Student: The target is the polar-differentiation response regulator DivK, from Betaproteobacteria.

Target sequence: MGRRLLLVEDDERSRRLLVDVLGYYGFEVVSVGSGEEAIEVARRSLPDAALLDIQLPGISGFEVLAALRSMQGTDRLPILAVTASVMHEERARILEAGFDAYVPKPVNIRELTELLQRLLPESGPHDRG

Starting binder: PSPEKLIERALSYYLDITPIYVNKLKNASDEEFDKIAEEFLMRLKFVASLFGEAIAIRIEEEQ

The two are predicted to dock like this:
């Protein structure tokens, strides 16, 4: 199986498109519309990475991050923040909170897939590990 | 899904959101207008990125 992603995005239409394009690139996407759902999904089965919108209705992406990091086995789990803001102070706050990177809106598909492939590299046919 | 399906879904997304934002802009105050227009532009850039990626993949596969 490919690389399993937890996608948290409250806009259903954007969520559907992201699921489709990331699936094309071999990611298995579990998508939810709220932070509360994200925590429940991760409790049942940890993803290999998470892509969290910072601003969610209800609990925020920061609260989801904290909850995910409190689970066993998540220390090295890549968790990415999706944000409309790239102000210097907000970038620093995102990384200080424990996100591994941020993804600016509007999401550029090529840039996102390249980032995810670096964080979740596929096994190559000549892997000697 | 295939690159053809990605194109179809990008077009469907574009067609779904456009009348929503046209209606929002028609009814917006001056301050609301700029915020709504920025949201629409962000969504258009998102779908354009998907559309362009899917087209590029299809062209590369035909070569």
């Amino acid at each position: 199986m490919g690389r399993r992603l937890l996608l948290v995005e409250d806009d259903e239409r954007s969520r559907r498109l992201l699921v489709d394009v990331l699936g094309y690139y071999g990611f298995e996407v579990v998508s939810v519309g709220s932070g509360e759902e994200a925590i429940e999904v991760a409790r049942r089965s940890l993803p290999d990475a998470a892509l969290l919108d910072i601003q969610l209705p209800g609990i925020s992406g920061f609260e989801v991050l904290a909850a995910l990091r409190s689970m066993q086995g998540t220390d090295r789990l890549p968790i990415l923040a999706v944000t409309a803001s790239v102000m210097h102070e907000e970038r620093a706050r995102i990384l200080e909170a424990g996100f591994d990177a941020y993804v600016p809106k509007p999401v550029n598909i090529r840039e996102l897939t390249e980032l995810l492939q670096r964080l979740l590299p596929e096994s190559g046919p000549h892997d000697r590990g | 899904p295939s690159p053809e399906k990605l194109i179809e879904r990008a077009l469907s997304y574009y067609l779904d959101i456009t009348p929503i934002y046209v209606n929002k802009l028609k009814n917006a105050s001056d301050e609301e207008f700029d915020k709504i227009a920025e949201e629409f532009l962000m969504r258009l850039k998102f779908v354009a990125s998907l559309f362009g990626e899917a087209i590029a993949i299809r062209i590369e596969e035909e070569q």

The structures here are computed, and every binding outcome is inferred from them rather than measured.

What does A10M do?

Tutor: It is predicted to leave binding about the same. With either alanine or methionine at this spot in helix 1, the binder has no reliable placement on the target, so there are no contacts to compare. The starting binder remains the parent sequence.

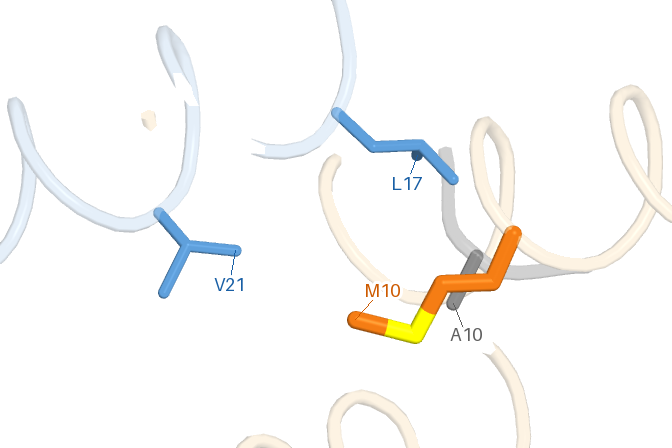
A10M is shown near target Leu17 and Val21, with the old side chain gray, the new one orange and target residues blue. The close-ups each come from a single predicted structure, whose polar contacts are dashed; only those that persist from model to model count as bonds in the text.

Student: What about K45Y with S49T, in helix 2?

Tutor: Predicted binding is again essentially unchanged. Binder Tyr45 rests against target Pro106, and binder Thr49 grazes target Val107, but these contacts bring no clear gain and neither mutation is kept.

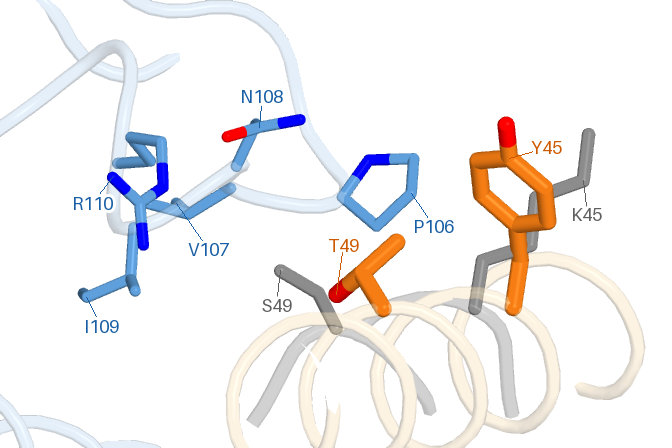
K45Y and S49T are shown beside the target stretch from Pro106 to Arg110.

Student: And D16E with S49Q?

Tutor: This pair is predicted to boost binding greatly. Where the parent sequence had no dependable placement, Glu16 in binder helix 1 now lies against target Arg13 and forms a salt bridge with target Arg16. Binder Gln49 meets target Asn108 and hydrogen-bonds to the backbone of target Ile109. Both side chains are longer, which may bring their polar groups within reach of partners, though neither can be credited alone. This mutant becomes the parent sequence.

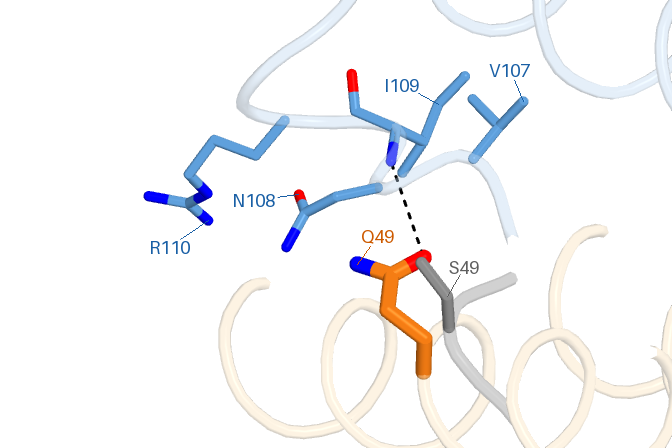
S49Q is shown with target Val107, Asn108, Ile109 and Arg110.

Student: What happens on adding L11Y?

Tutor: A large boost in binding is predicted. Neither leucine nor tyrosine at this helix 1 position keeps a consistent contact with the target, so the contacts don't explain it. An effect on the binder's own fold is possible. The parent sequence now carries L11Y, D16E and S49Q.

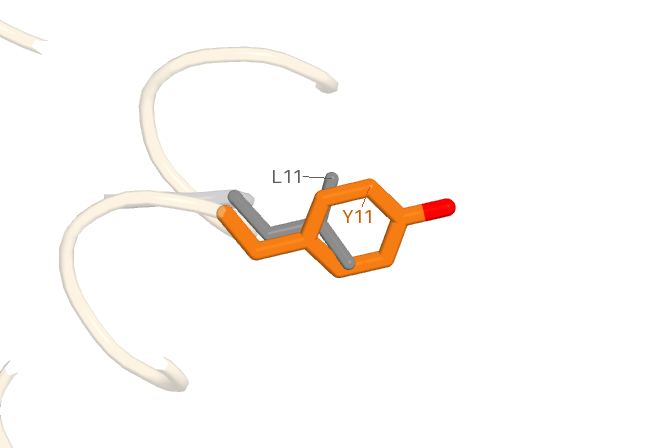
L11Y is shown with no target residue close enough to draw.

Student: How does I20E with F51M fare?

Tutor: It is predicted to diminish binding sharply. In binder helix 1, Ile20 lies against target Arg13, and glutamate replaces that packing with a salt bridge. Binder position 51 makes no lasting target contact either way. Elsewhere, binder Arg43 comes near the like charge of target Arg13, and binder Pro1, Lys5 and Arg9 lose touch with target Tyr25, Tyr24 and Leu17, respectively. The parent sequence stays.

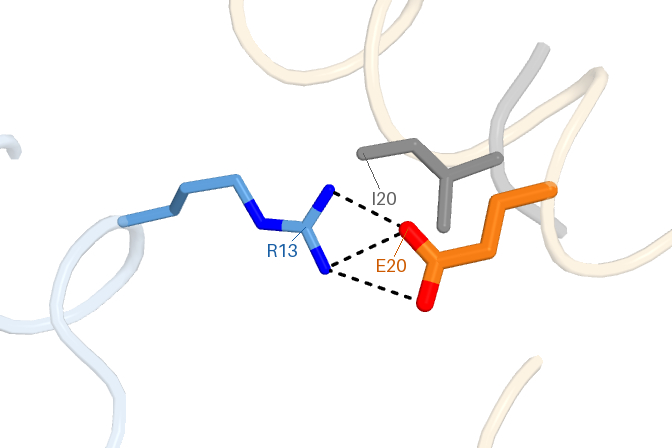
I20E is shown with target Arg13.

Student: Suppose I20E comes with P3V?

Tutor: That mutant is also predicted to diminish binding greatly, and is dropped. Binder Glu20 again pairs with target Arg13. Binder position 3, previously free of steady contact, now meets target Tyr24, as does binder Ile57. Meanwhile binder Pro1, Lys5 and Arg9 lose the same contacts as before, suggesting a shift at the start of helix 1.

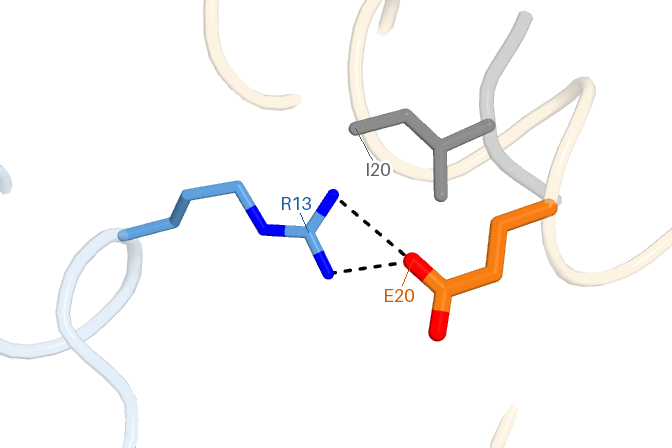
I20E is shown beside target Arg13.

Student: And P1M with I20E?

Tutor: Binding is expected to be much diminished, so neither is kept. At the binder's N-terminus, methionine touches target Tyr24 and Tyr25 just as proline does. Binder Glu20 bridges to target Arg13, while binder Glu16 loses its own bridge to that arginine, which is its partner in the current parent sequence. Binder Leu6 also leaves target Val21.

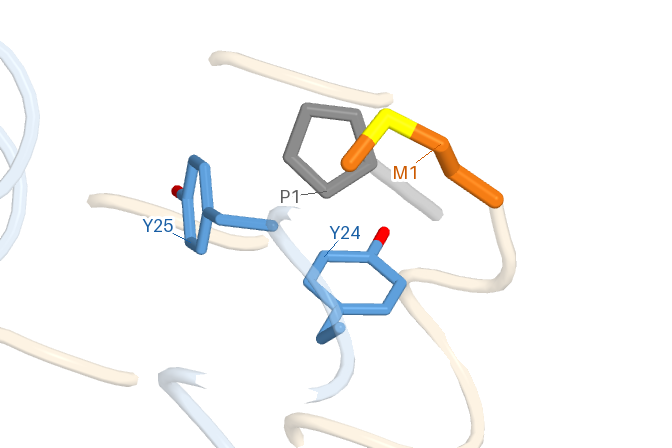
P1M is shown with target Tyr24 and Tyr25.

Student: What does R9G do?

Tutor: It is predicted to diminish binding. Arg9, in binder helix 1, stretches across target Leu17, Asp20 and Tyr24 and forms a salt bridge with that aspartate. Glycine only brushes target Leu17. Losing both packing and charge probably matters, and glycine also tends to destabilize helices. Arginine is retained.

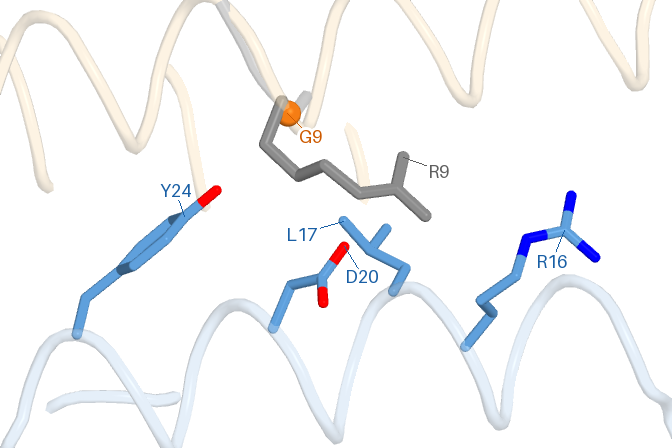
R9G is shown with target Arg16, Leu17, Asp20 and Tyr24.

Student: How about I20E with V22I?

Tutor: The prediction is for greatly diminished binding, and the parent sequence stands. Binder position 22 has no persistent target contact as valine or isoleucine. Once more, binder Glu20 takes up a salt bridge with target Arg13 while binder Glu16 loses one.

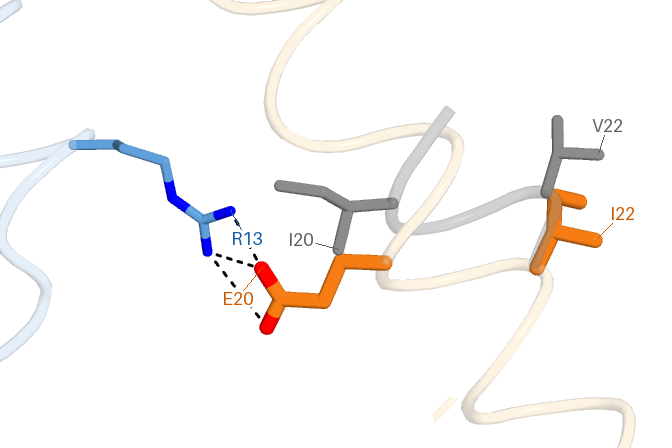
I20E and V22I are shown with target Arg13.

Student: And I20E by itself?

Tutor: Alone, it is predicted to diminish binding severely, so it could account for the losses in all the pairs containing it. Binder Glu20 bridges to target Arg13, but binder Glu16 loses that bridge and binder Arg9 leaves target Leu17. The two glutamates may compete for one arginine, whereas isoleucine offers a nonpolar surface for it to lie on. A new salt bridge need not be a net gain, and binder Ile20 stays.

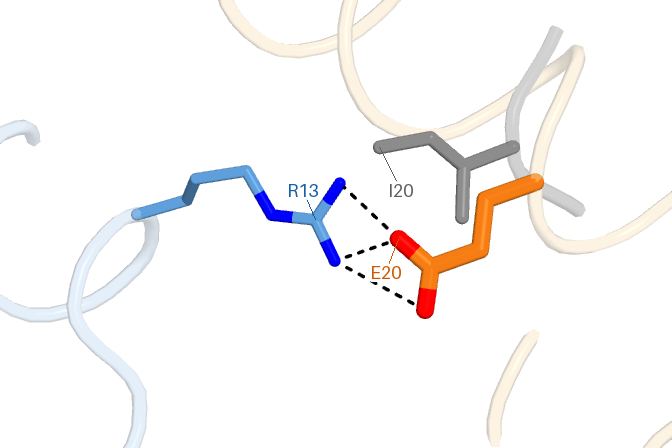
The single mutation I20E is shown with target Arg13.

Student: What about P3V by itself?

Tutor: It too is predicted to diminish binding greatly, and is set aside. Binder Val3 only skims target Tyr24. Binder Ile57 gains contact with that ring, but binder Lys5 and Arg9 lose it, and binder Pro1 leaves target Tyr25. Proline often suits a helix's first turn, so it may position these neighbours without holding the target itself.

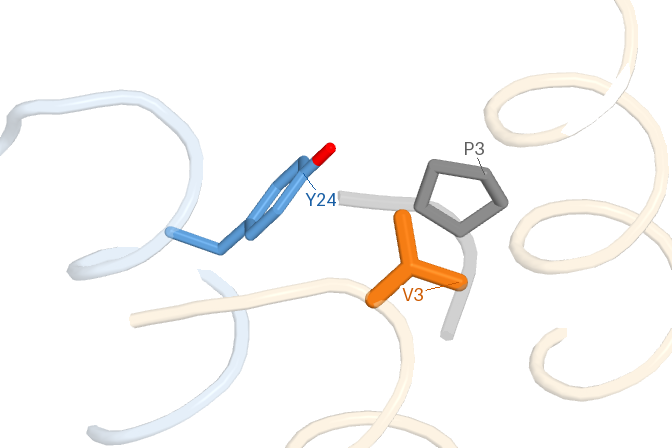
P3V is shown with target Tyr24.

Student: And P3V together with G52A?

Tutor: Modelled binding is again far below that of the parent sequence, which is retained. Position 52, in binder helix 2, has no stable target contact before or after. Binder Val3 grazes target Tyr24, and binder Pro1, Lys5 and Arg9 each lose a contact. Alanine evidently fails to rescue P3V.

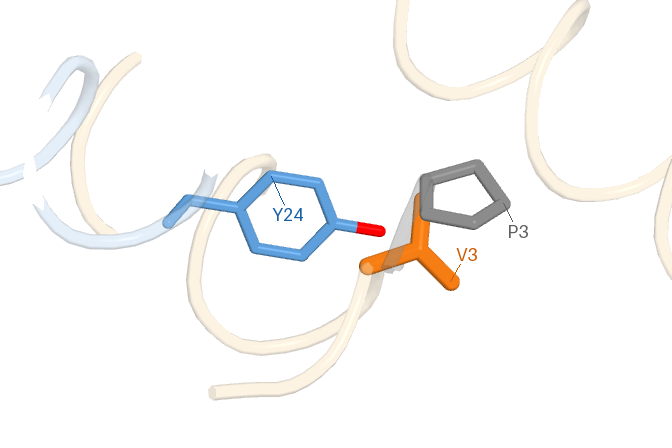
P3V is shown beside target Tyr24.

Student: What comes of R9K with I57R?

Tutor: Together they are predicted to diminish binding steeply, and are not kept. Binder Lys9 preserves the salt bridge to target Asp20 but lacks arginine's contacts with target Leu17 and Tyr24. In binder helix 2, Ile57 lightly touches target Tyr25 and Arg110, whereas Arg57 settles against target Tyr24. Binder Lys5 loses that tyrosine, and binder Lys45 loses target Pro106. Either mutation could be responsible.

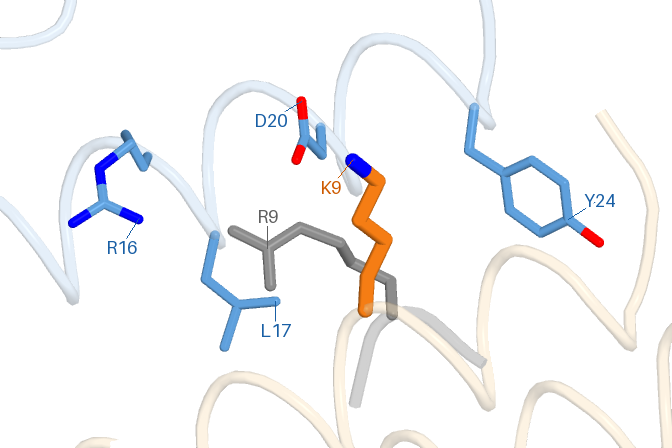
R9K is shown with target Arg16, Leu17, Asp20 and Tyr24.

Student: How does I36T fare?

Tutor: Little change in binding is predicted. Neither side chain at this helix 2 position holds a contact with the target, which may be why a smaller, more polar one is tolerated. The parent sequence is unchanged.

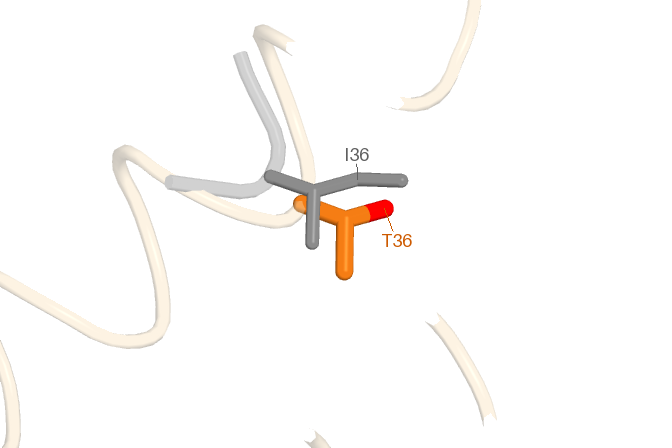
I36T is shown with no target residue near enough to draw.

Student: What about L50M with E53Q?

Tutor: This mutant is predicted to diminish binding drastically, and is dropped. In helix 2 of the parent sequence, Leu50 nestles among target Leu17, Val21 and Ile109. Binder Glu53 hydrogen-bonds to target Tyr25, lies against target Ile109 and pairs with the charge of target Arg110. The mutant has no reliable placement. Methionine may fit the hydrophobic patch less well, and glutamine cannot form the salt bridge, but the effects cannot be separated.

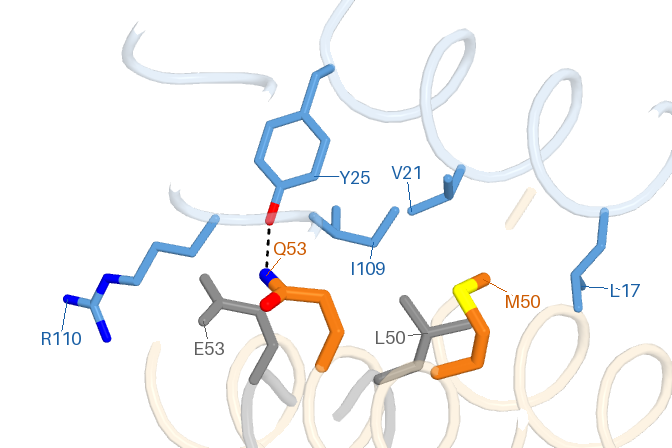
L50M and E53Q are shown with target Leu17, Val21, Tyr25, Ile109 and Arg110.

Student: And F46I?

Tutor: Predicted binding is greatly diminished. Phe46, in binder helix 2, spans target Leu17 and Val107, and with isoleucine the binder no longer docks convincingly. Both residues are hydrophobic, so the ring's reach and flat shape probably matter. Phenylalanine stays.

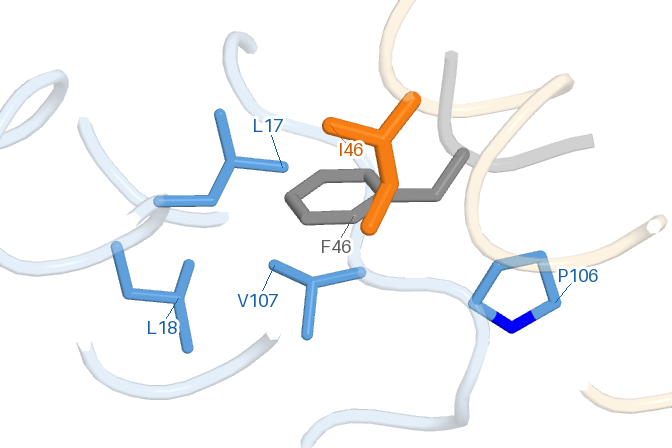
F46I is shown with target Leu17, Leu18, Pro106 and Val107.

Student: What does E16M do?

Tutor: It is predicted to diminish binding heavily. Binder Glu16 both lies along target Arg13 and pairs with its charge, while the mutant has no trustworthy placement. Methionine offers length without charge, and the original aspartate offers charge with less reach, so this site may need both. Glutamate is kept.

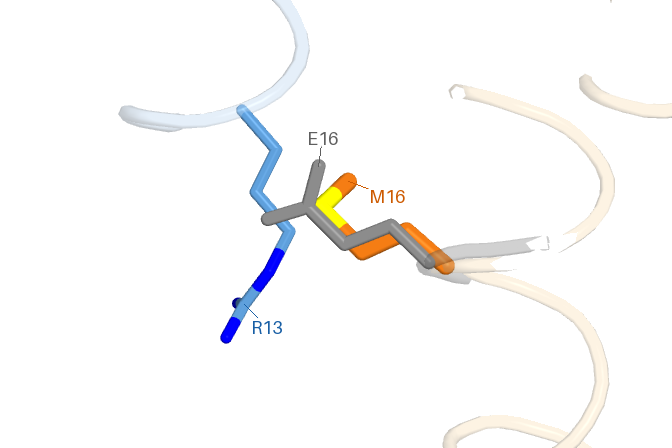
E16M is shown near target Arg13, with the mutant laid onto the pose of the parent sequence.

Student: How about P1D with R9L?

Tutor: Binding is predicted to hold about level. Binder Asp1 keeps proline's contact with target Tyr24 but not Tyr25. Binder Leu9 gives up the salt bridge and the contacts with target Leu17 and Tyr24, resting instead against target Asp20 and Val21. Compared with glycine, this suggests that bulk at position 9 can serve without charge, although P1D may be compensating. The parent sequence stays.

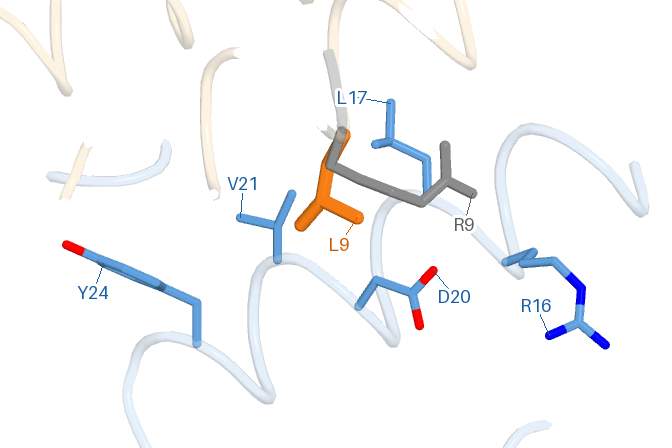
R9L is shown with target Arg16, Leu17, Asp20, Val21 and Tyr24.

Student: Which design is best overall?

Tutor: The one carrying L11Y, D16E and S49Q, which together are predicted to boost binding greatly over the start and give a confidently modelled interface.

Final binder: PSPEKLIERAYSYYLEITPIYVNKLKNASDEEFDKIAEEFLMRLKFVAQLFGEAIAIRIEEEQ

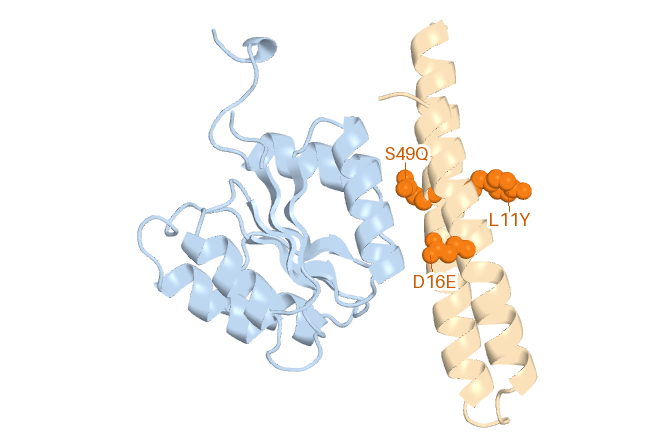
The whole final complex is shown with the target pale blue, the binder pale orange and side chains that differ from the start as orange spheres.

Student: What does this target want from a binder?

Tutor: The predictions favor a hydrophobic centre edged with polar partners. Binder helix 2 supplies aromatic Phe46 and aliphatic Leu50 to cover target Leu17, Val21, Val107 and Ile109. Beside them, binder Gln49 reaches the backbone of target Ile109, and binder Glu53 pairs with target Arg110, though positions 49, 50 and 53 change only in double mutants.

On binder helix 1, they favor acidic Glu16 and nonpolar Ile20 around target Arg13, and a substantial side chain such as Arg9 near target Asp20. They also favor binder Pro3 and Tyr11, although neither steadily touches the target.

The mutations to avoid, by these predictions, are P3V at the start of helix 1, R9G that strips away a side chain, E16M that removes a charge, I20E that trades packing for a second acid, and F46I that removes the central ring. The pairs R9K with I57R and L50M with E53Q are disfavored too.